# Mutating a nanobody against a DUF1349 protein

How can a binder cover exposed aromatic and aliphatic side chains while satisfying the charges and backbone groups beside them? That is the problem at this site, a surface of strands and loops on a DUF1349 domain-containing protein from Bdelloidea. All structures and outcomes here are computed predictions, untested by experiment.

Target sequence: MCSLTGAERDNGHFYYRSLPGDEKFLVTVNVQGKYNARYDQGGLMLRINEKNWIKCGVEYVDDKVTPLVDGKQFASVVVTVNGWSDWSIVSTDSPDVLKLRVGREKEAIHIEYAEGENGEFKMMRLAYFPVIDEKQSLMVGIMCASPYKDSHGFDVEFEKFNII

Starting nanobody: ELQLVESGGGLVQAGGSLTVSCAASGRTNGILYMAWSRQAPGKERELVAGIFSGGRTNYADTVKGRFTISRDNAKNTLYLQMNSLKPEDTAMYYCAALVADLEDGGARYEYWGQGTQVTVSG

A model of the two together, with the target as the first chain:
Amino acid sequence: MCSLTGAERDNGHFYYRSLPGDEKFLVTVNVQGKYNARYDQGGLMLRINEKNWIKCGVEYVDDKVTPLVDGKQFASVVVTVNGWSDWSIVSTDSPDVLKLRVGREKEAIHIEYAEGENGEFKMMRLAYFPVIDEKQSLMVGIMCASPYKDSHGFDVEFEKFNII
Amino acid sequence: ELQLVESGGGLVQAGGSLTVSCAASGRTNGILYMAWSRQAPGKERELVAGIFSGGRTNYADTVKGRFTISRDNAKNTLYLQMNSLKPEDTAMYYCAALVADLEDGGARYEYWGQGTQVTVSG
Repeated sequence: MCSLTGAERDNGHFYYRSLPGDEKFLVTVNVQGKYNARYDQGGLMLRINEKNWIKCGVEYVDDKVTPLVDGKQFASVVVTVNGWSDWSIVSTDSPDVLKLRVGREKEAIHIEYAEGENGEFKMMRLAYFPVIDEKQSLMVGIMCASPYKDSHGFDVEFEKFNII
Repeated sequence: ELQLVESGGGLVQAGGSLTVSCAASGRTNGILYMAWSRQAPGKERELVAGIFSGGRTNYADTVKGRFTISRDNAKNTLYLQMNSLKPEDTAMYYCAALVADLEDGGARYEYWGQGTQVTVSG
């Protein structure tokens, strides 16, 4: 399980605010998790509906099915547009905290991360994310998940979550 | 649910070529990455090659230059073209996929096929 507010869950949580679907914004958060099972994750999610969403943050991955090294924190972005998903992933030094900064300008989403308290932001992904329906709300928020079938969950903390 | 079925394995002489295929069916949206892994008798399963949804590929050092992974998105089929085969390539070859689950806020699931045997003689 992962816990955003201390509540116990089997696989994941999403705490969000709704914005107009075409709104410009900048969202930031600091993520600190005690990751222990494959695919434990915590970060930010932008979601319109089941076929249109972006997830970014820390993901704990091993080398059993991917090109990644044993039991390690990665900076990860999944972009899903009209049901088609794309995955970007980069190694980290498994910092105590990962900082995330995500901004929207029309159809462009800028995704940046920083390793550690004093790390400098680096661009991870520039993504196309079109307005599907200007009248639909966009959910912008923090998320965590522990989806591996043998997982017993993990603790993750989010600090300085802010949407401008 | 996503299902993966491998085919195309068989017996081949050293130096020969073989293509194995993996048909994906069921819930195929949200596939992030597909891969071939192999397991020889008495050995650990190892990654052979993978392909990200955007087309980026990766290969184990032991197969670089000899194996090519590709995916036909219209057919939801993953291929591994194996050239210049060596007896050391003998193994059960497994198809794997990582999928984002939209119901769990984009959580990840992994799926595996049953495998197809490749035997390289000589």

Numbering runs sequentially along each chain, without an antibody scheme. Each variant is made from, and compared with, the baseline, the best design so far.

## Tyrosine 33 to proline, aspartate 104 to threonine

Problem: What follows from changing tyrosine 33 to proline in CDR1 and aspartate 104 to threonine in CDR3?

Solution: Predicted affinity decreases sharply, and the baseline stays. Tyr33 lies against the target's Thr66, Pro67 and Trp87, whereas Asp104 only grazes its Asn11. The variant cannot be placed reliably. Proline removes an aromatic ring and constrains the backbone, a plausible cause, but neither mutation is isolated.

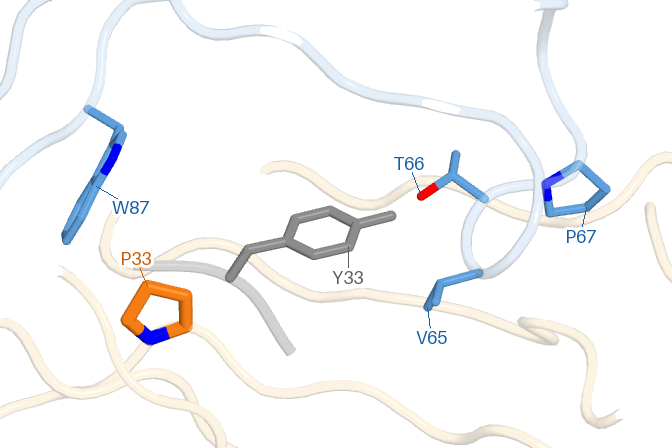
Tyrosine 33 (gray) to proline (orange), with target Val65, Thr66, Pro67 and Trp87 in blue. In every panel, a dashed line is a polar contact in that particular model; the text counts only contacts that most of the models share.

## Glycine 105 to leucine

Problem: How does glycine 105 to leucine, in CDR3, fare?

Solution: It is predicted to be tolerated, without gain, and is not kept. Glycine skims the target's Met45, Arg47 and Lys55, while leucine rests on its His13. An added contact is evidently not always an advantage.

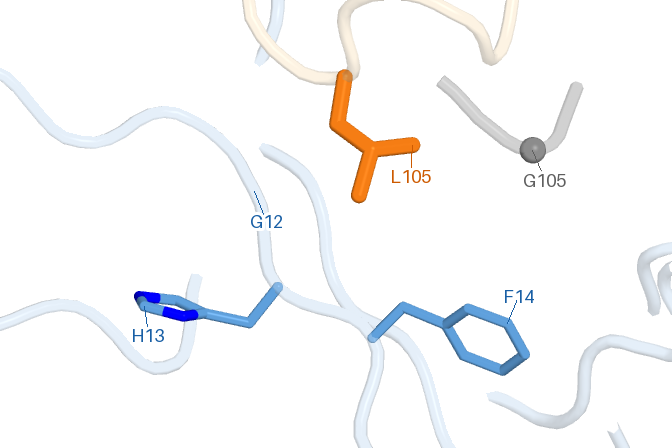
Glycine 105 to leucine near target Gly12, His13 and Phe14, with the old binder overlaid on the new pose.

## Glycine 54 to asparagine

Problem: What does glycine 54 to asparagine do in CDR2?

Solution: It is expected to help and joins the baseline. Glycine brushes the target's Asp86, and asparagine only lightly meets Asp86 and Trp87. Elsewhere, binder Asn29 gains contact with target Trp84, and binder Ser53 hydrogen bonds to the Trp87 backbone. The benefit may come from how the loops settle.

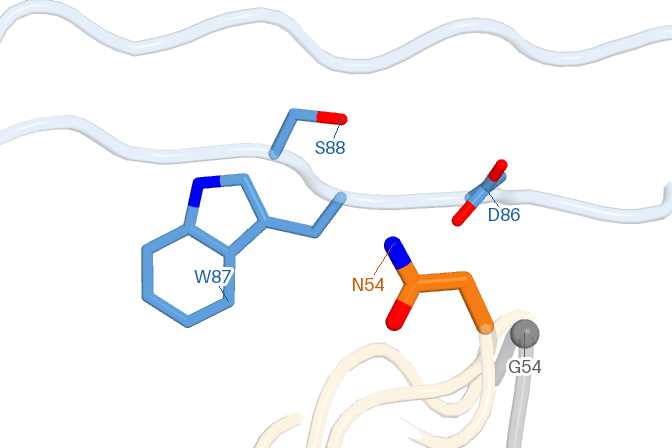
Glycine 54 to asparagine beside target Asp86, Trp87 and Ser88.

## Tyrosine 33 to lysine, glycine 105 to leucine

Problem: What if tyrosine 33 to lysine accompanies glycine 105 to leucine?

Solution: The variant is less likely to bind, by the model, and is dropped. Lysine retains tyrosine's contact with target Trp87 but loses Pro67. Leu105 reaches target Phe14, where glycine had only faint contacts nearby. Since leucine was tolerated earlier, suspicion falls on lysine.

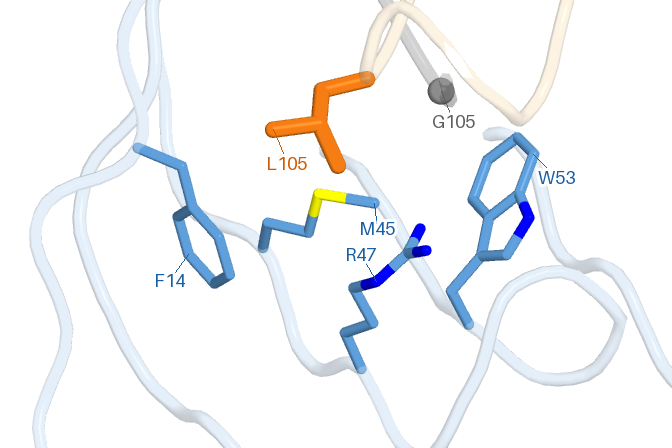
Glycine 105 to leucine with target Phe14, Met45, Arg47 and Trp53.

## Tyrosine 33 to proline, glycine 105 to alanine

Problem: How does tyrosine 33 to proline fare alongside glycine 105 to alanine?

Solution: The pair is predicted to be severely damaging and is discarded. No dependable binding arrangement emerges. Tyr33 had covered target Pro67 and Trp87, while Gly105 made little contact. Both variants containing Pro33 fare this way, which implicates proline without isolating it.

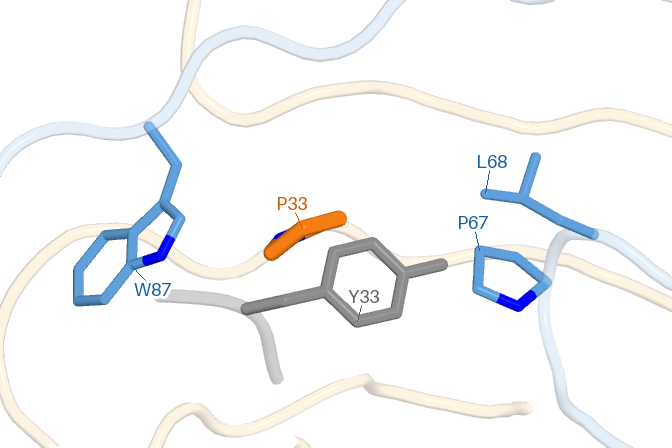
Tyrosine 33 to proline near target Pro67, Leu68 and Trp87.

## Glycine 30 to serine, glycine 105 to leucine

Problem: What results from glycine 30 to serine in CDR1 plus glycine 105 to leucine?

Solution: Predicted affinity increases, and both mutations are carried forward. Ser30, like glycine, scarcely meets target Gly83 and Ser85. Leu105 now nestles against target Gly12, His13, Met45 and Met143, whose methionines suit a nonpolar side chain. Binder Tyr33 loses target Pro67, and binder Ser53 trades its hydrogen bond to target Asp86 for packing.

Burying leucine is an attractive explanation, but leucine alone made no difference on the starting design. Any benefit from it may depend on Ser30 or Asn54.

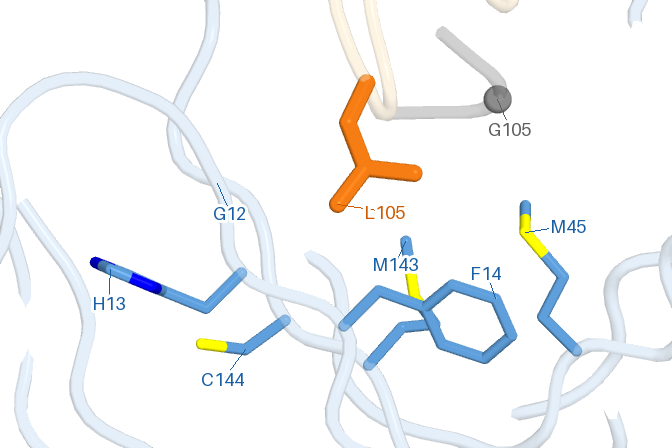
Glycine 105 to leucine near target His13, Phe14, Met45 and Met143, with the old binder overlaid on the new pose.

## Tyrosine 33 to lysine

Problem: What does tyrosine 33 to lysine do by itself?

Solution: It is expected to hurt, so tyrosine stays. In this baseline, Tyr33 touches target Val65 and Trp87 and hydrogen bonds to the Val65 backbone. Lysine keeps only Trp87, and binder Leu105 loses target Gly12. A flexible chain seems a poor substitute for a ring spanning both residues.

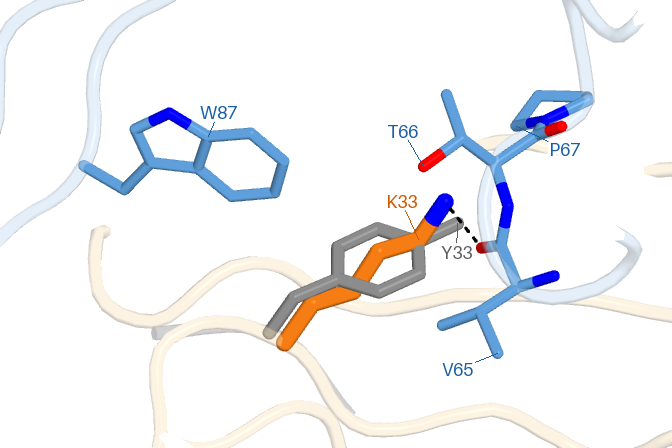
Tyrosine 33 to lysine with target Val65, Thr66, Pro67 and Trp87.

## Asparagine 29 to tyrosine, alanine 107 to proline

Problem: What happens with asparagine 29 to tyrosine in CDR1 and alanine 107 to proline in CDR3?

Solution: Predicted affinity decreases, and neither is kept. Asn29 lies against target Gly83 and Trp84 and hydrogen bonds to the backbones of Gly83 and Ser85; tyrosine makes no lasting contact. Pro107 meets target Pro147 more fully than alanine does, while other contacts come and go. Losing the Asn29 anchor probably outweighs the gains, though proline may contribute.

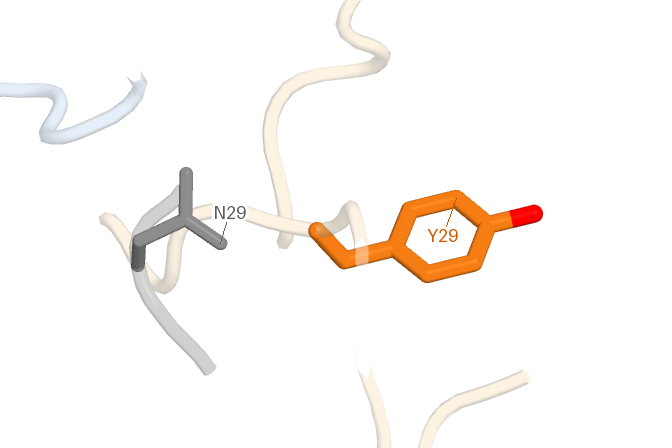
Asparagine 29 to tyrosine, with the old binder overlaid on the new pose and no target residue close enough to draw.

## Asparagine 58 to tyrosine

Problem: What is the effect of asparagine 58 to tyrosine in CDR2?

Solution: Predicted affinity is about unchanged, and the baseline stands. Either side chain leans on target Pro67, so the larger ring finds no new partner.

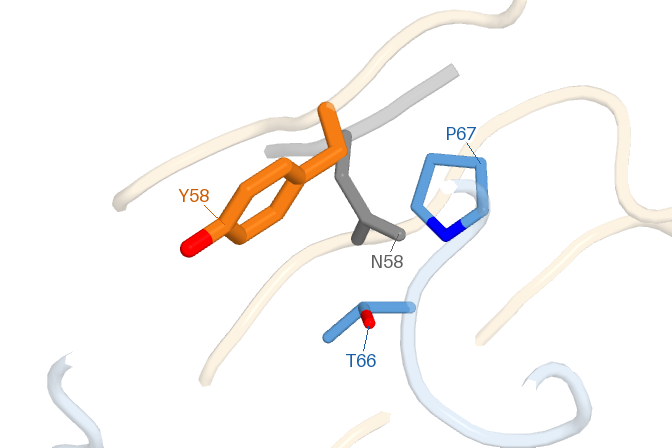
Asparagine 58 to tyrosine beside target Thr66 and Pro67.

## Leucine 32 to lysine

Problem: How does leucine 32 to lysine, in CDR1, affect the design?

Solution: The variant is far less likely to bind, by the model, and is set aside. Leucine sits against target Val78 and Trp87; with lysine, the nanobody's placement becomes uncertain. The likely cost is forcing a charge out of water onto a hydrophobic patch.

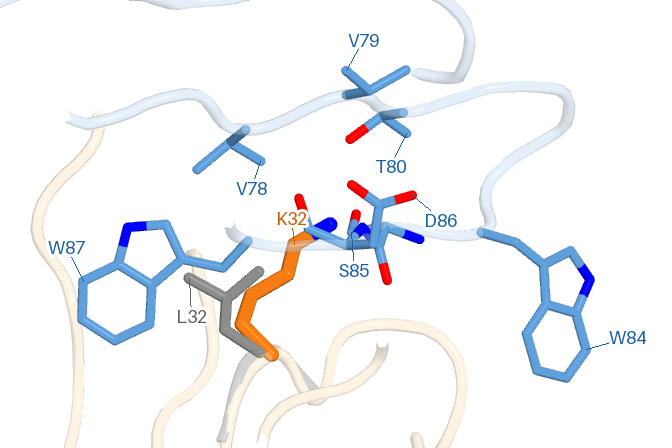
Leucine 32 to lysine near target Val78, Ser85 and Trp87, with the variant overlaid on the earlier pose.

## Serine 53 to leucine

Problem: What comes of serine 53 to leucine in CDR2?

Solution: It is predicted to be tolerated but brings no gain, so serine remains. Both residues contact target Asp86, and leucine loses the hydrogen bond to the target's Trp87 backbone. That bond appears dispensable, or its loss is offset.

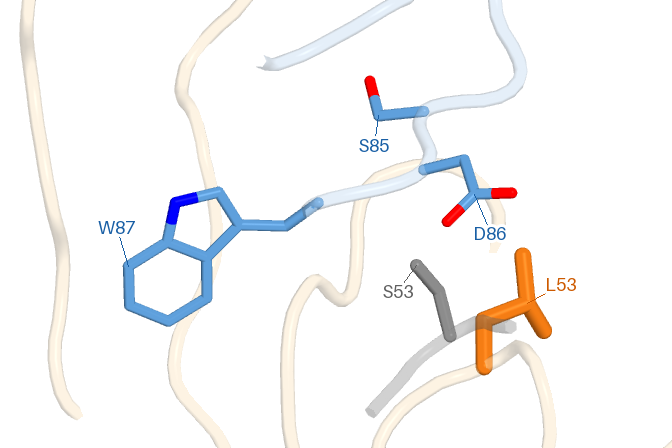
Serine 53 to leucine with target Ser85, Asp86 and Trp87.

## Tyrosine 33 to arginine

Problem: How does tyrosine 33 to arginine compare with the baseline?

Solution: It is predicted to be damaging and is not adopted. Arginine preserves contact with target Trp87 but gives up both packing and hydrogen bonding at Val65. Its flat, charged tip apparently cannot reproduce tyrosine's fit.

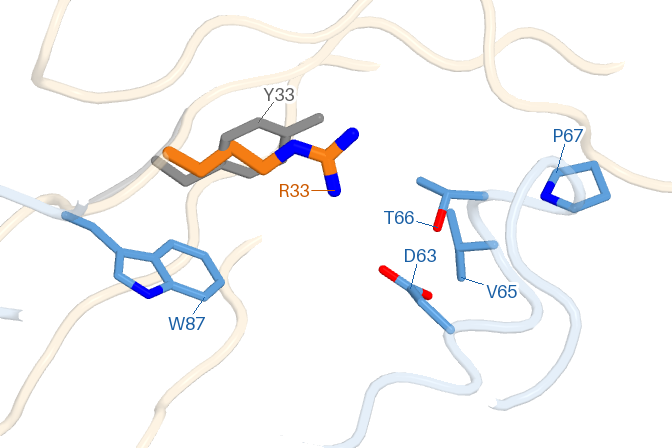
Tyrosine 33 to arginine near target Asp63, Val65, Pro67 and Trp87.

## Arginine 56 to glutamine

Problem: What follows from arginine 56 to glutamine in CDR2?

Solution: It is predicted to be advantageous and enters the baseline. Arginine hydrogen bonds to the backbone of target Ile89, a residue that glutamine hardly reaches. However, the binder's framework Leu47 gains contact with target Val65, and binder Asn58 bonds to the Val65 backbone. The shorter, neutral residue may let this flank sit better.

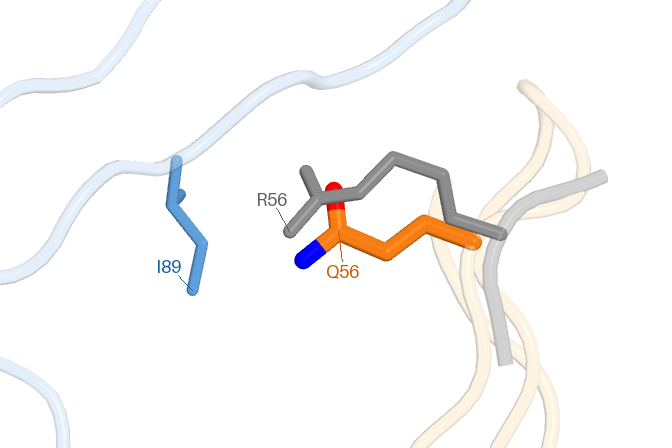
Arginine 56 to glutamine beside target Ile89.

## Valine 99 to threonine

Problem: What does valine 99 to threonine do in CDR3?

Solution: Predicted affinity increases, and threonine is kept. Neither residue touches the target consistently, so the contacts do not explain the result. An effect on the loop's own shape is possible.

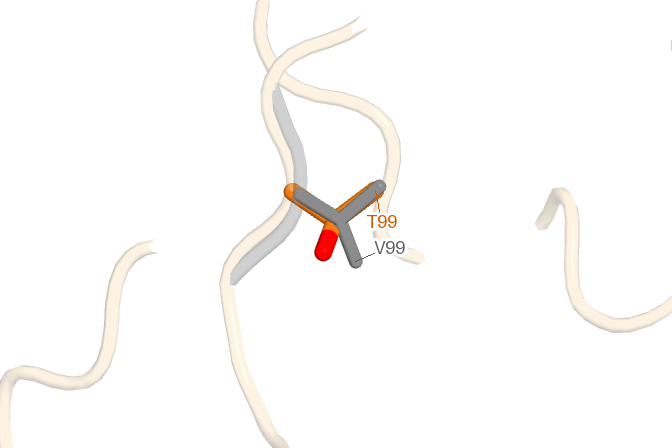
Valine 99 to threonine, with no target residue near enough to draw.

## Tyrosine 33 to alanine

Problem: What is the outcome of tyrosine 33 to alanine?

Solution: It is expected to hurt, and the baseline holds. Alanine still meets target Trp87 but loses the packing and hydrogen bond at Val65, while binder Arg108 loses target Pro147. Because alanine is neutral, charge alone is unlikely to explain the lysine and arginine results; losing tyrosine's reach is the common thread.

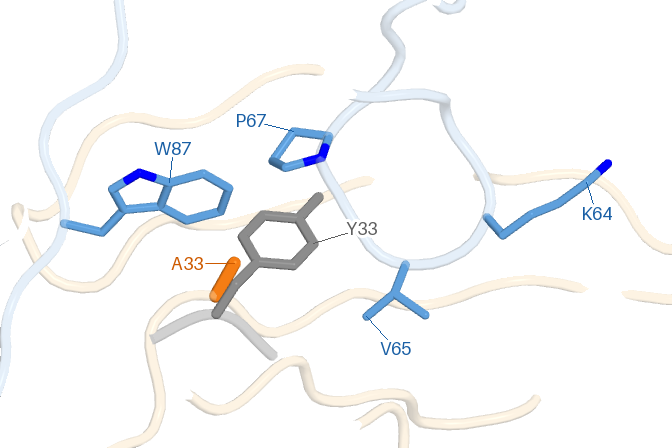
Tyrosine 33 to alanine with target Lys64, Val65, Pro67 and Trp87.

## The resulting design

The best design combines glycine 30 to serine, glycine 54 to asparagine, arginine 56 to glutamine, valine 99 to threonine and glycine 105 to leucine. By the model, it is far more likely to bind than the start, and its interface is predicted with confidence.

Final sequence: ELQLVESGGGLVQAGGSLTVSCAASGRTNSILYMAWSRQAPGKERELVAGIFSNGQTNYADTVKGRFTISRDNAKNTLYLQMNSLKPEDTAMYYCAALTADLEDLGARYEYWGQGTQVTVSG

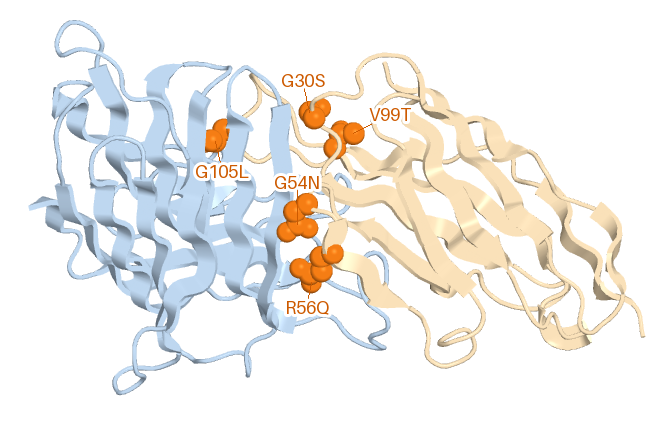
The final complex, with the target pale blue, the binder pale orange and the mutated side chains as orange spheres.

## What this target wants

The predictions favor hydrophobic cover for target Trp87, supplied by binder Leu32, Tyr33, Phe52 and Leu98. Tyrosine outperforms every replacement tried at 33, probably because it also engages the target's Val65 loop. Nonpolar Leu105 suits the patch around target Met45 and Met143, although it features in a gain only in combination.

Around this core, the model favors small polar residues: binder Asn29 bonds to the backbone at target Gly83 and Ser85, and Asn54 to target Ser88. Binder Arg108 and Glu110 form salt bridges with target Glu59 and Arg38, respectively, though no variant tests them. Neutral, polar Gln56 and Thr99 are preferred despite little or no contact, while extra bulk at 53 or 58 adds nothing.

The predictions argue against lysine at 32 and against replacing Tyr33. From paired mutations, they also warn against proline at 33 in particular, and against combining Tyr29 with Pro107.